# Fitting an antibody Fv to a RidA family protein

A surface that mixes charges, exposed backbone and small nonpolar patches poses a chemical problem: a binder must cover the nonpolar parts while compensating the polar groups it strips of water. Here an antibody Fv faced such a site on a RidA family protein. None of these binders was made or assayed, and all structures and outcomes are predictions.

Target sequence: MIERIDPPAPGGPPYSGVVVAGPLVFVAGQVGSDPRTGAVPSGVKAQTQVVLSNIEAKLKKAGCGLKDVVKSTVFLADIRGFEEMNEVYRAAFAPHFPARSTIEARLARPEFLVEIEVIAYRPEGPGRT

Starting Fv: VH: QVQLVQSGAEVKKPGSSVKVSCKASGYTFTYDAISWVRQAPGQGLEYLGIIVDTLGFTNYNEKFKGRVTITADKSTSTAYMELSSLRSEDTAVYYCARLNILGYLGGEDGEVWGQGTMVTVSS VL: DVVMTQSPLSLPVTLGQPASISCRSSQSLYDFNGDTALYWFQQRPGQSPRRLIYEASYRDSGVPDRFSGSGSGTDFTLKISRVEAEDVGVYYCMQTLQRPRTFGQGTKLEIK

The predicted pose of the binder on its target:
Amino acid sequence: MIERIDPPAPGGPPYSGVVVAGPLVFVAGQVGSDPRTGAVPSGVKAQTQVVLSNIEAKLKKAGCGLKDVVKSTVFLADIRGFEEMNEVYRAAFAPHFPARSTIEARLARPEFLVEIEVIAYRPEGPGRT
Amino acid sequence: QVQLVQSGAEVKKPGSSVKVSCKASGYTFTYDAISWVRQAPGQGLEYLGIIVDTLGFTNYNEKFKGRVTITADKSTSTAYMELSSLRSEDTAVYYCARLNILGYLGGEDGEVWGQGTMVTVSS
Amino acid sequence: DVVMTQSPLSLPVTLGQPASISCRSSQSLYDFNGDTALYWFQQRPGQSPRRLIYEASYRDSGVPDRFSGSGSGTDFTLKISRVEAEDVGVYYCMQTLQRPRTFGQGTKLEIK
């Protein structure tokens, strides 16, 4: 069973924010833009905090949370920001760290310093079939 | 329960300044976005600005051309909005509103509004 | 600034009947994270505003399920399936995608 949460309307962006496939929850890459404030804060550390908040909000729509993340992929605009990203990342996922890849990549806009996508595990409950 | 308590009503003369306080109670003031909105008598809502102190972020509605200053004091869990060079058009109820933006680090969810502060500007 | 246009501006409704409020933005409210930066607020007479709907369609905690939001891009709707006496007040949409945040003009809901 595949469920797409908040799928885009025709003519909208060509991706879903969250896709649930059986017990697996896929969250689209999140950037450090906070829709509630309209802000992209300065610096890798502040942007990582916003990214993780956005991820948590998306996971909540699928009935799970950061503790349920089993895989993350971190994209840094500049790999020299690794330790600042890692400080925030550690606080968010401790004590249950997901498997992780971290790479340097040019992001969609120059003001974005970090992007993170995740996969979470949410077991199907009794009576779902 | 999270509450926001604003300072009392003020009557001001044109050209002066007003500083409205917004104190959080019932929780630790940590990862909040504090926004300020006003409502002139019989009118709709108008956005003034926002502060997210923990992220070092502030933003103001440019219509006020630097007359608005928003600050926060984490040690007292209080946010402030100062509006300078007051005009009669600034007569309004001023609201603060709070949203926890980093919920994964703790704190209570939801958006909470203060009771409003009436500011009357008259000569 | 992004202009938010509500209709109707005045909405008399018979108790128990449905109500529908439209909000149109001057530009798309999709963000880079796949969210829609559109919010609905209720202001009862003499009270502070209260958020009802976030991200176009999600009810805030404690909001009755007779309230629903829908729409995407530039066109959004708030519906009340069965109006109750406590629903009297002014309803606002707001966008947060572009700075500054902007509100619609408000829709005054009254029981006739």
């Amino acid at each position: 069973m595949i469920e797409r949460i908040d799928p885009p309307a025709p003519g909208g962006p060509p991706y879903s924010g969250v896709v649930v496939a059986g017990p697996l929850v896929f969250v689209a890459g999140q950037v450090g833009s906070d829709p509630r404030t309209g802000a992209v804060p300065s610096g890798v550390k502040a942007q990582t905090q916003v990214v993780l908040s956005n991820i948590e909000a998306k996971l909540k729509k699928a009935g799970c949370g950061l503790k349920d993340v089993v895989k993350s992929t971190v994209f840094l605009a500049d790999i020299r920001g690794f330790e600042e990203m890692n400080e925030v990342y550690r606080a968010a996922f401790a004590p249950h760290f997901p498997a992780r890849s971290t790479i340097e990549a040019r992001l969609a806009r120059p003001e974005f310093l970090v992007e993170i996508e995740v996969i979470a595990y949410r077991p199907e409950g009794p009576g779902r079939t | 329960q999270v509450q926001l308590v604003q300072s009392g009503a003020e009557v001001k003369k044109p050209g002066s300044s007003v500083k409205v306080s917004c104190k959080a109670s019932g929780y630790t003031f940590t990862y909040d976005a504090i926004s300020w909105v006003r409502q002139a008598p019989g009118q709709g809502l108008e956005y003034l600005g926002i502060i997210v102190d923990t992220l070092g972020f502030t933003n103001y509605n440019e219509k006020f051309k630097g007359r608005v200053t928003i600050t926060a004091d984490k040690s007292t869990s209080t946010a402030y909005m100062e509006l300078s060079s007051l005009r009669s058009e600034d007569t309004a109820v001023y609201y603060c509103a709070r949203l926890n933006i980093l919920g994964y680090l703790g704190g209570e969810d939801g958006e909470v509004w203060g009771q409003g502060t009436m500011v009357t500007v008259s000569s | 600034d992004v202009v938010m246009t509500q209709s109707p501006l005045s909405l008399p409704v018979t108790l128990g009947q449905p109500a529908s409020i439209s909000c149109r933005s001057s530009q798309s409210l999709y963000d880079f994270n796949g969210d829609t930066a559109l919010y609905w607020f209720q202001q009862r007479p003499g009270q502070s505003p209260r958020r009802l709907i976030y991200e176009a369609s999600y009810r805030d905690s404690g909001v009755p399920d007779r309230f629903s939001g829908s729409g995407s891009g530039t066109d959004f709707t708030l519906k009340i399936s069965r109006v109750e006496a406590e629903d009297v007040g002014v309803y606002y949409c707001m966008q947060t995608l572009q700075r500054p945040r902007t509100f619609g003009q408000g829709t005054k809901l009254e029981i006739k």

Binder residues are marked HC (heavy chain) or LC (light chain), and unmarked residues belong to the target. Numbering runs sequentially along each chain. Each round mutated the reference, the best design up to that point.

## Round 1: HC I101→W and LC Y58→F

HC I101, in CDR-H3, made backbone hydrogen bonds to R36 and S53, while LC Y58, in CDR-L2, hydrogen-bonded to D6 and lay against K61. Computed binding went down. Tryptophan touched P35, R36 and A57, and phenylalanine added I5, but this packing probably could not repay the lost hydrogen bonds.

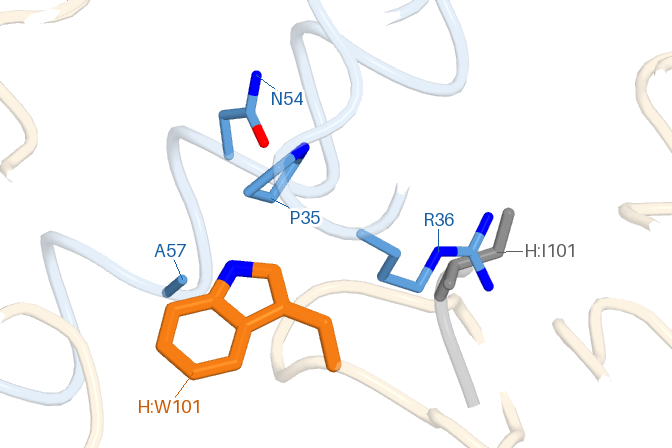
HC I101→W near P35, R36 and A57, with the old binder laid onto the new pose (old side chain gray, new orange, target blue). Here and below, any dashes link polar atoms that lie close in one sampled model; the discussion ignores those that don't recur across predictions.

## Round 2: LC D35→E and LC Y58→G

LC D35, in CDR-L1, formed salt bridges with K58 and K61, and LC Y58 contacted D6 and K61. The variant was inferior by the score. Glutamate kept both bridges but approached the negative D6, while glycine made no lasting contact. Either repulsion or the missing ring could have been responsible.

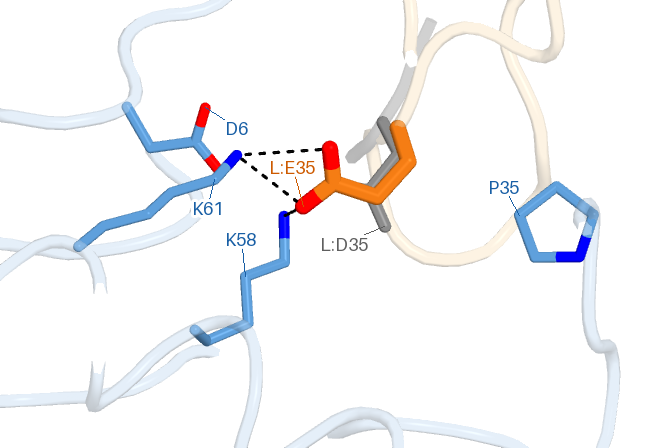
LC D35→E among D6, K58 and K61.

## Round 3: HC I101→V and LC D35→N

HC I101 engaged R36 and S53, and LC D35 paired with K58 and K61. The mutant was predicted to bind more tightly and became the reference. Valine only grazed its neighbors, and asparagine hydrogen-bonded to K58. These sparser contacts did not explain the gain, although a neutral amide generally costs less to bury than a carboxylate.

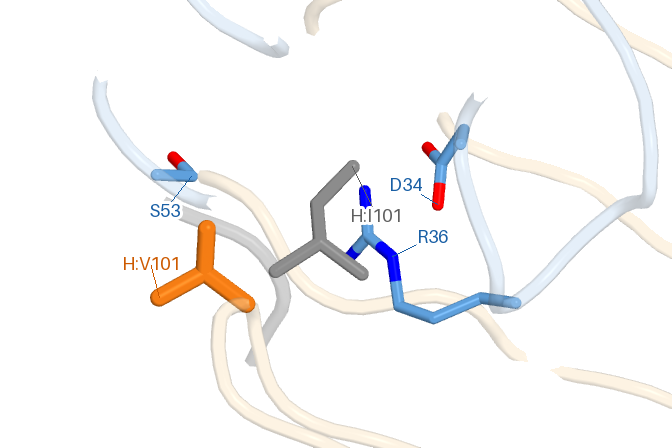
HC I101→V beside D34, R36 and S53.

## Round 4: HC L99→Y and LC N33→L

HC L99 rested against R36. LC N33, in CDR-L1, hydrogen-bonded to the backbone of V31 and S33. The predicted effect was strongly negative, and no reliable pose emerged. Leucine cannot reproduce an amide's hydrogen bonds, and tyrosine may have crowded R36.

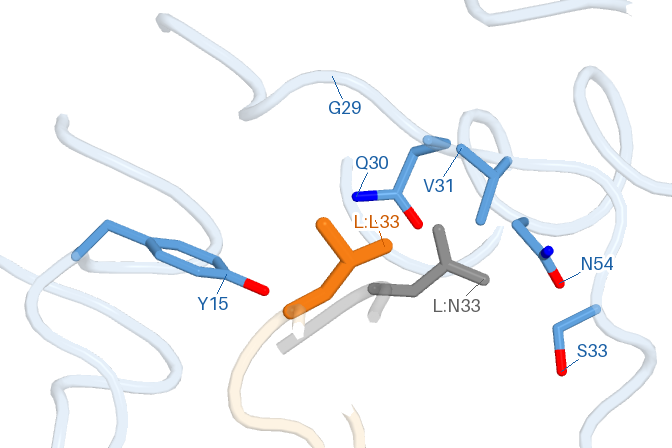
LC N33→L laid onto the earlier design's pose, near Q30, V31 and S33.

## Round 5: HC G103→P and LC R101→Q

HC G103 had no stable partner, and LC R101, in CDR-L3, bonded to the R36 backbone. The pair was predicted to destabilize the complex. Proline reached K60, and glutamine bonded to the backbone of R36 and T37. HC L99 and HC Y104 lost some packing, which may have outweighed these additions.

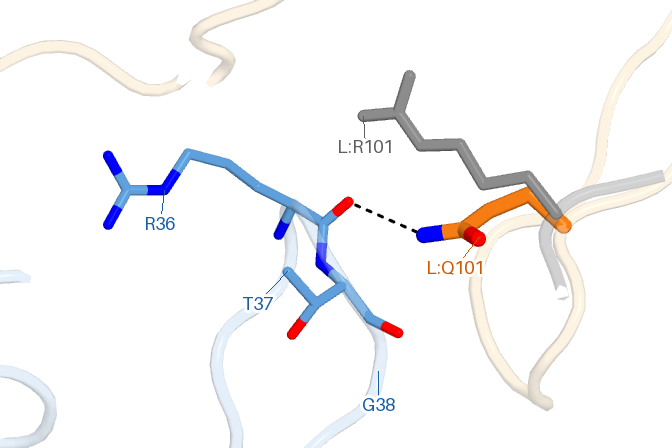
LC R101→Q beside R36, T37 and G38.

## Round 6: HC V52→I and LC A37→V

HC V52, in CDR-H2, brushed R36 and T37, while LC A37 had no persistent contact. Computed binding went up, and both mutations were kept. LC V37 met P35, and the pose shifted, bringing HC L55 and HC F57 against P41. Better nonpolar coverage of these prolines was a plausible cause.

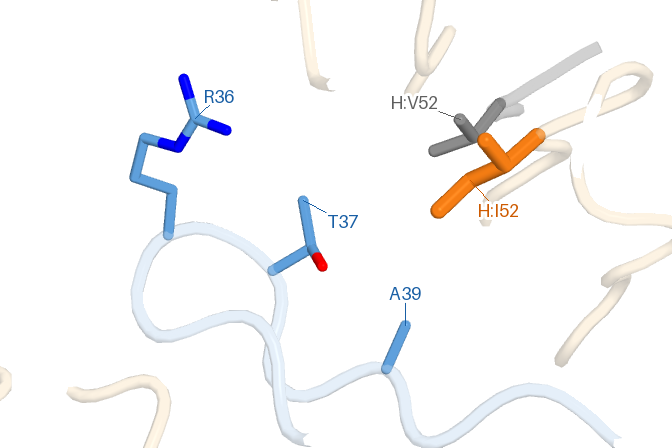
HC V52→I near R36, T37 and A39.

## Round 7: LC Y30→I and LC T96→S

LC Y30 covered G12 and P13 and bonded to the A9 backbone. LC T96 touched R36 and bonded to the P35 backbone. The mutant was predicted to bind more weakly. Isoleucine retained only P13 and serine only the hydrogen bond, suggesting that the smaller side chains gave up useful contact.

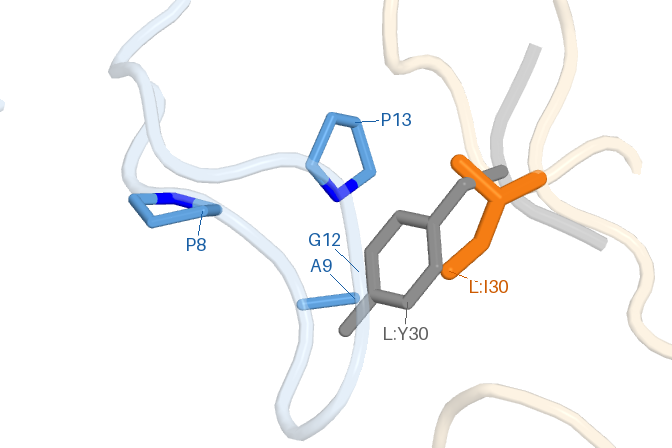
LC Y30→I beside A9, G12 and P13.

## Round 8: HC G103→P and LC R99→L

HC G103 now skimmed S53, and LC R99, in CDR-L3, bonded to the G38 backbone. This combination was superior by the score and became the reference. Leucine lay against G38, while proline lightly touched R36 and S53 and may have stiffened CDR-H3. Since proline also appeared in round 5, the accompanying mutation or the shifted pose probably mattered.

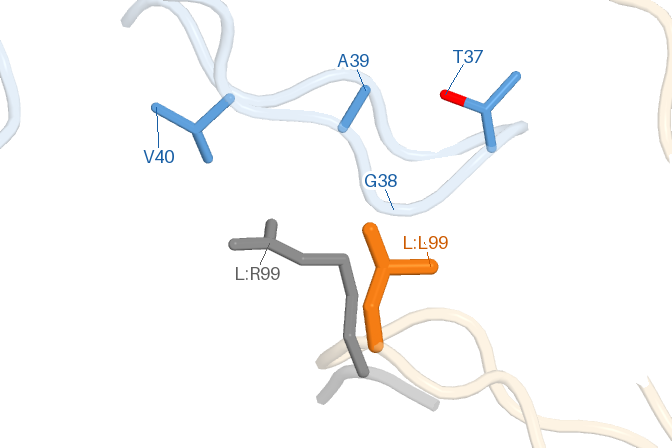
LC R99→L near T37, G38 and A39.

## Round 9: HC F57→R and LC Y39→V

HC F57, in CDR-H2, covered A39, V40 and P41, and LC Y39 bonded to the P35 backbone. Computed binding went down sharply, leaving no trustworthy pose. Arginine presumably suited the nonpolar patch poorly, and valine had no hydroxyl to offer P35.

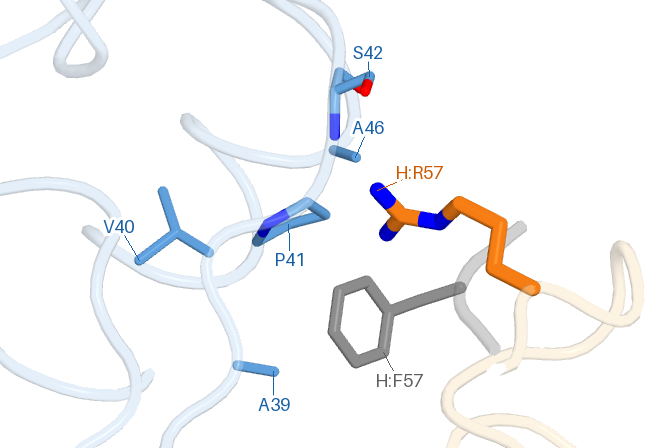
HC F57→R laid onto the earlier design's pose, near A39, V40 and P41.

## Round 10: HC L102→S and LC R101→A

HC L102 leaned on Q49, while LC R101 scarcely reached T37. The predicted effect was negative. Serine contacted E56 and A57 instead, and alanine found no partner. HC L99 and HC N100 lost contacts with R36, suggesting an unfavorable rearrangement of CDR-H3.

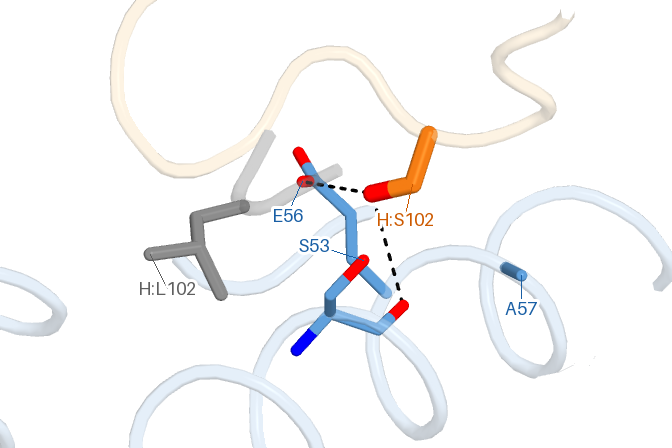
HC L102→S near S53, E56 and A57, with the old binder laid onto the new pose.

## Round 11: HC L99→T

HC L99, at the start of CDR-H3, sat against R36. This lone mutation was predicted to stabilize the complex and was carried forward. Threonine only brushed R36 and T37, but HC I52 gained packing with T37 and HC L55 with V50. The smaller residue may have let CDR-H2 settle closer.

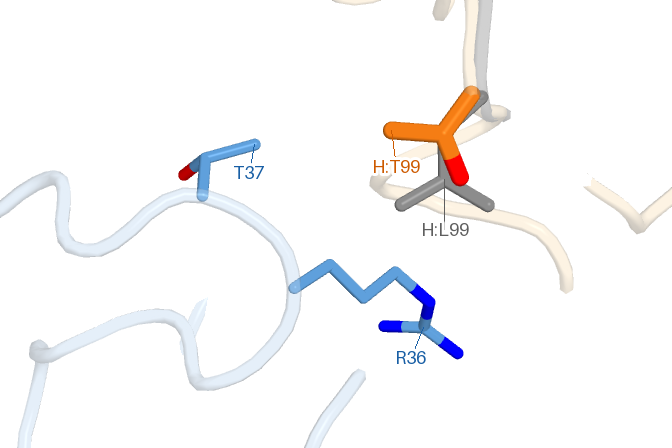
HC L99→T beside R36 and T37.

## Round 12: LC N33→T and LC Y58→M

LC N33 hydrogen-bonded to V31 and S33, and LC Y58 to D6. The result was inferior by the score. Threonine preserved the main-chain bonds to Q30 and K58 but lost those to V31 and S33, and methionine made no steady contact. Both positions thus shed polar interactions, a likely cost.

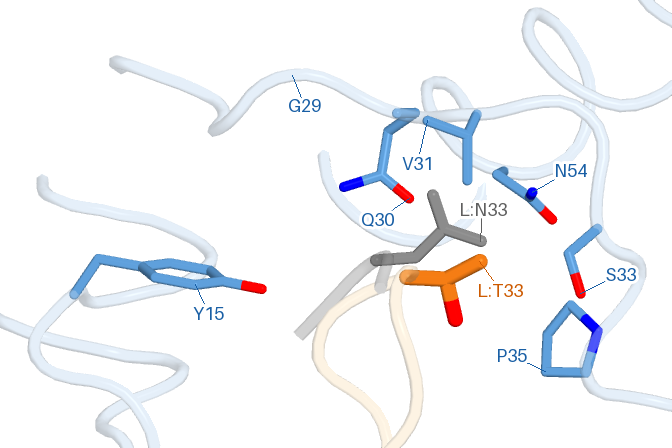
LC N33→T among Q30, V31 and S33.

## Round 13: HC Y104→W and LC N33→L

HC Y104 lay across the helical residues L52, S53, E56, L66 and A92, while LC N33 bonded to V31 and S33. Predicted binding was weaker. Tryptophan extended to Q49, V88 and A91, but leucine replaced the amide's hydrogen bonds with packing alone. That loss may have masked any benefit of the larger ring.

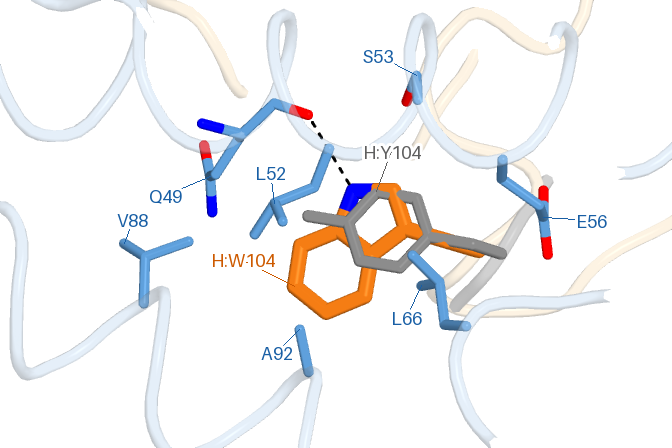
HC Y104→W near Q49, L52, V88 and A92.

## Round 14: HC L105→W and LC Y39→A

HC L105 grazed Q49, and LC Y39 bonded to the P35 backbone. The mutations were predicted to destabilize the complex. Tryptophan spread over Q49, L52, V88, A91 and A92, yet the P35 bond disappeared and HC I52 and HC L55 lost packing. Those losses apparently counted for more.

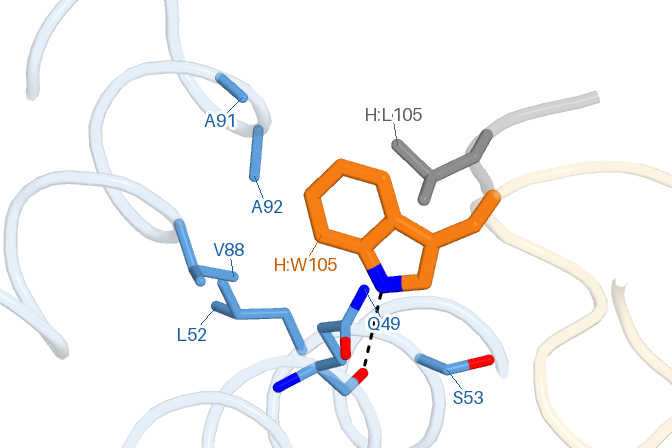
HC L105→W near Q49, L52, V88 and A91.

## Round 15: HC V101→Q

HC V101 made a backbone hydrogen bond to S53. With glutamine there, computed binding went down. That bond survived and another formed to D34, but HC L55 left V50. The new bond may not have repaid the cost of desolvating and ordering a long polar side chain.

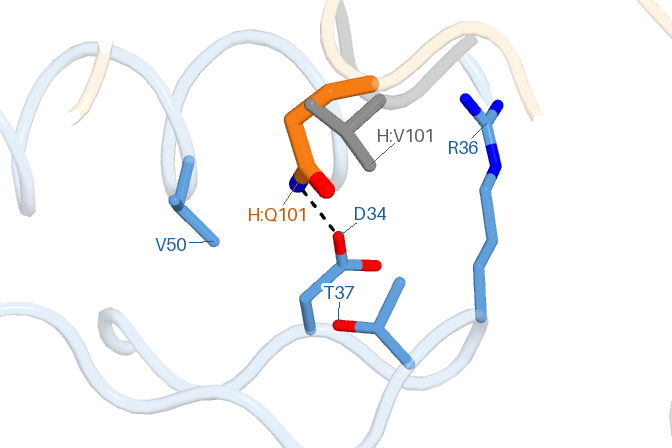
HC V101→Q near D34, R36 and V50.

## Round 16: HC N100→G and LC Y58→I

HC N100 made a backbone hydrogen bond to R36, and LC Y58 engaged D6 and K61. The predicted effect was negative. Only glancing contacts with R36 and K61 remained. Glycine may have loosened CDR-H3, and the isoleucine side chain could not bond to D6.

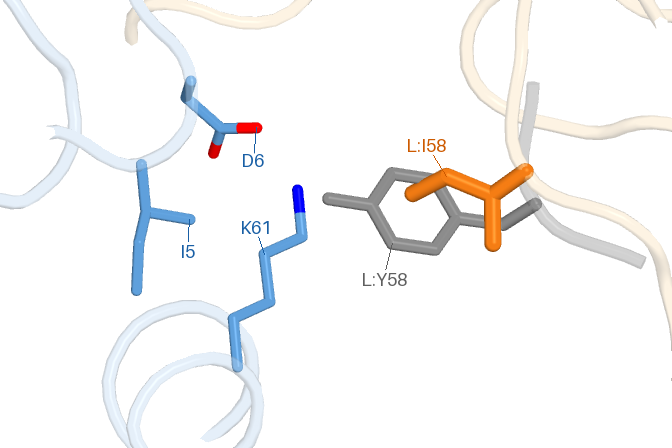
LC Y58→I beside I5, D6 and K61.

## Round 17: LC N33→I and LC V37→I

LC N33 hydrogen-bonded to Q30, V31, S33 and K58, while LC V37 touched P35. The variant was far inferior by the score. LC I37 still met P35, but LC I33 made none of those bonds, and LC G34 lost its bond to Y15. Disruption of this network was the likelier cause.

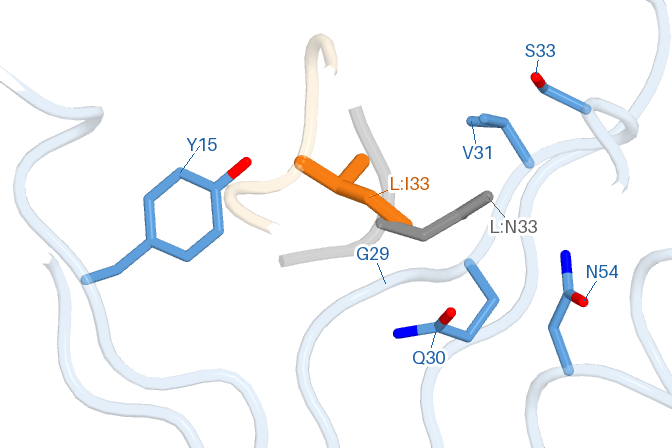
LC N33→I among Y15, Q30, V31 and S33.

## The final design and what the target favored

The reference from round 11 was the best overall, far superior to the start by the score. It carried HC V52→I, HC L99→T, HC I101→V, HC G103→P, LC D35→N, LC A37→V and LC R99→L.

Final Fv: VH: QVQLVQSGAEVKKPGSSVKVSCKASGYTFTYDAISWVRQAPGQGLEYLGIIIDTLGFTNYNEKFKGRVTITADKSTSTAYMELSSLRSEDTAVYYCARTNVLPYLGGEDGEVWGQGTMVTVSS VL: DVVMTQSPLSLPVTLGQPASISCRSSQSLYDFNGNTVLYWFQQRPGQSPRRLIYEASYRDSGVPDRFSGSGSGTDFTLKISRVEAEDVGVYYCMQTLQLPRTFGQGTKLEIK

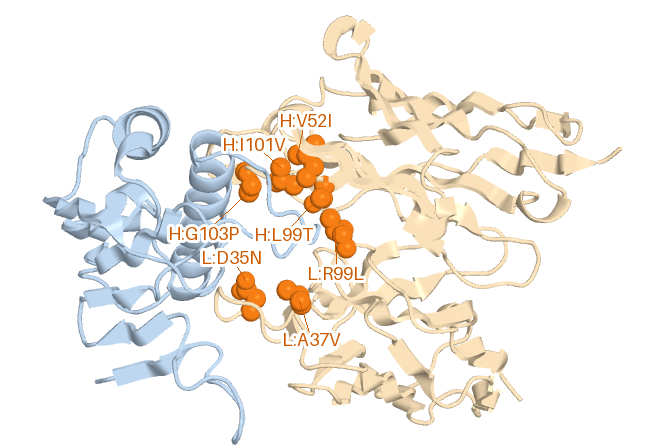
The final complex, with the target pale blue, the binder pale orange and the mutated side chains as orange spheres.

On the light chain, the predictions favored well-placed hydrogen bonds: an amide at LC N33 for V31 and S33, and tyrosines at LC Y30, LC Y39 and LC Y58 for A9, P35 and D6, respectively. Every variant replacing one of these fared worse, although each carried a second mutation.

Nonpolar side chains supplied much of the remaining modelled interface. HC L55 and HC F57 covered the patch around P41, HC Y104 the helices around L52, and LC F32 the region of F112, while LC V37 met P35 and LC L99 met G38. Near R36, compact residues were preferred, and single mutations supported threonine over leucine at HC 99 and valine over glutamine at HC 101.

The predictions argued against bulky residues at those two positions, charge at HC 57, and trading the light chain's key amide or tyrosine hydroxyls for extra packing.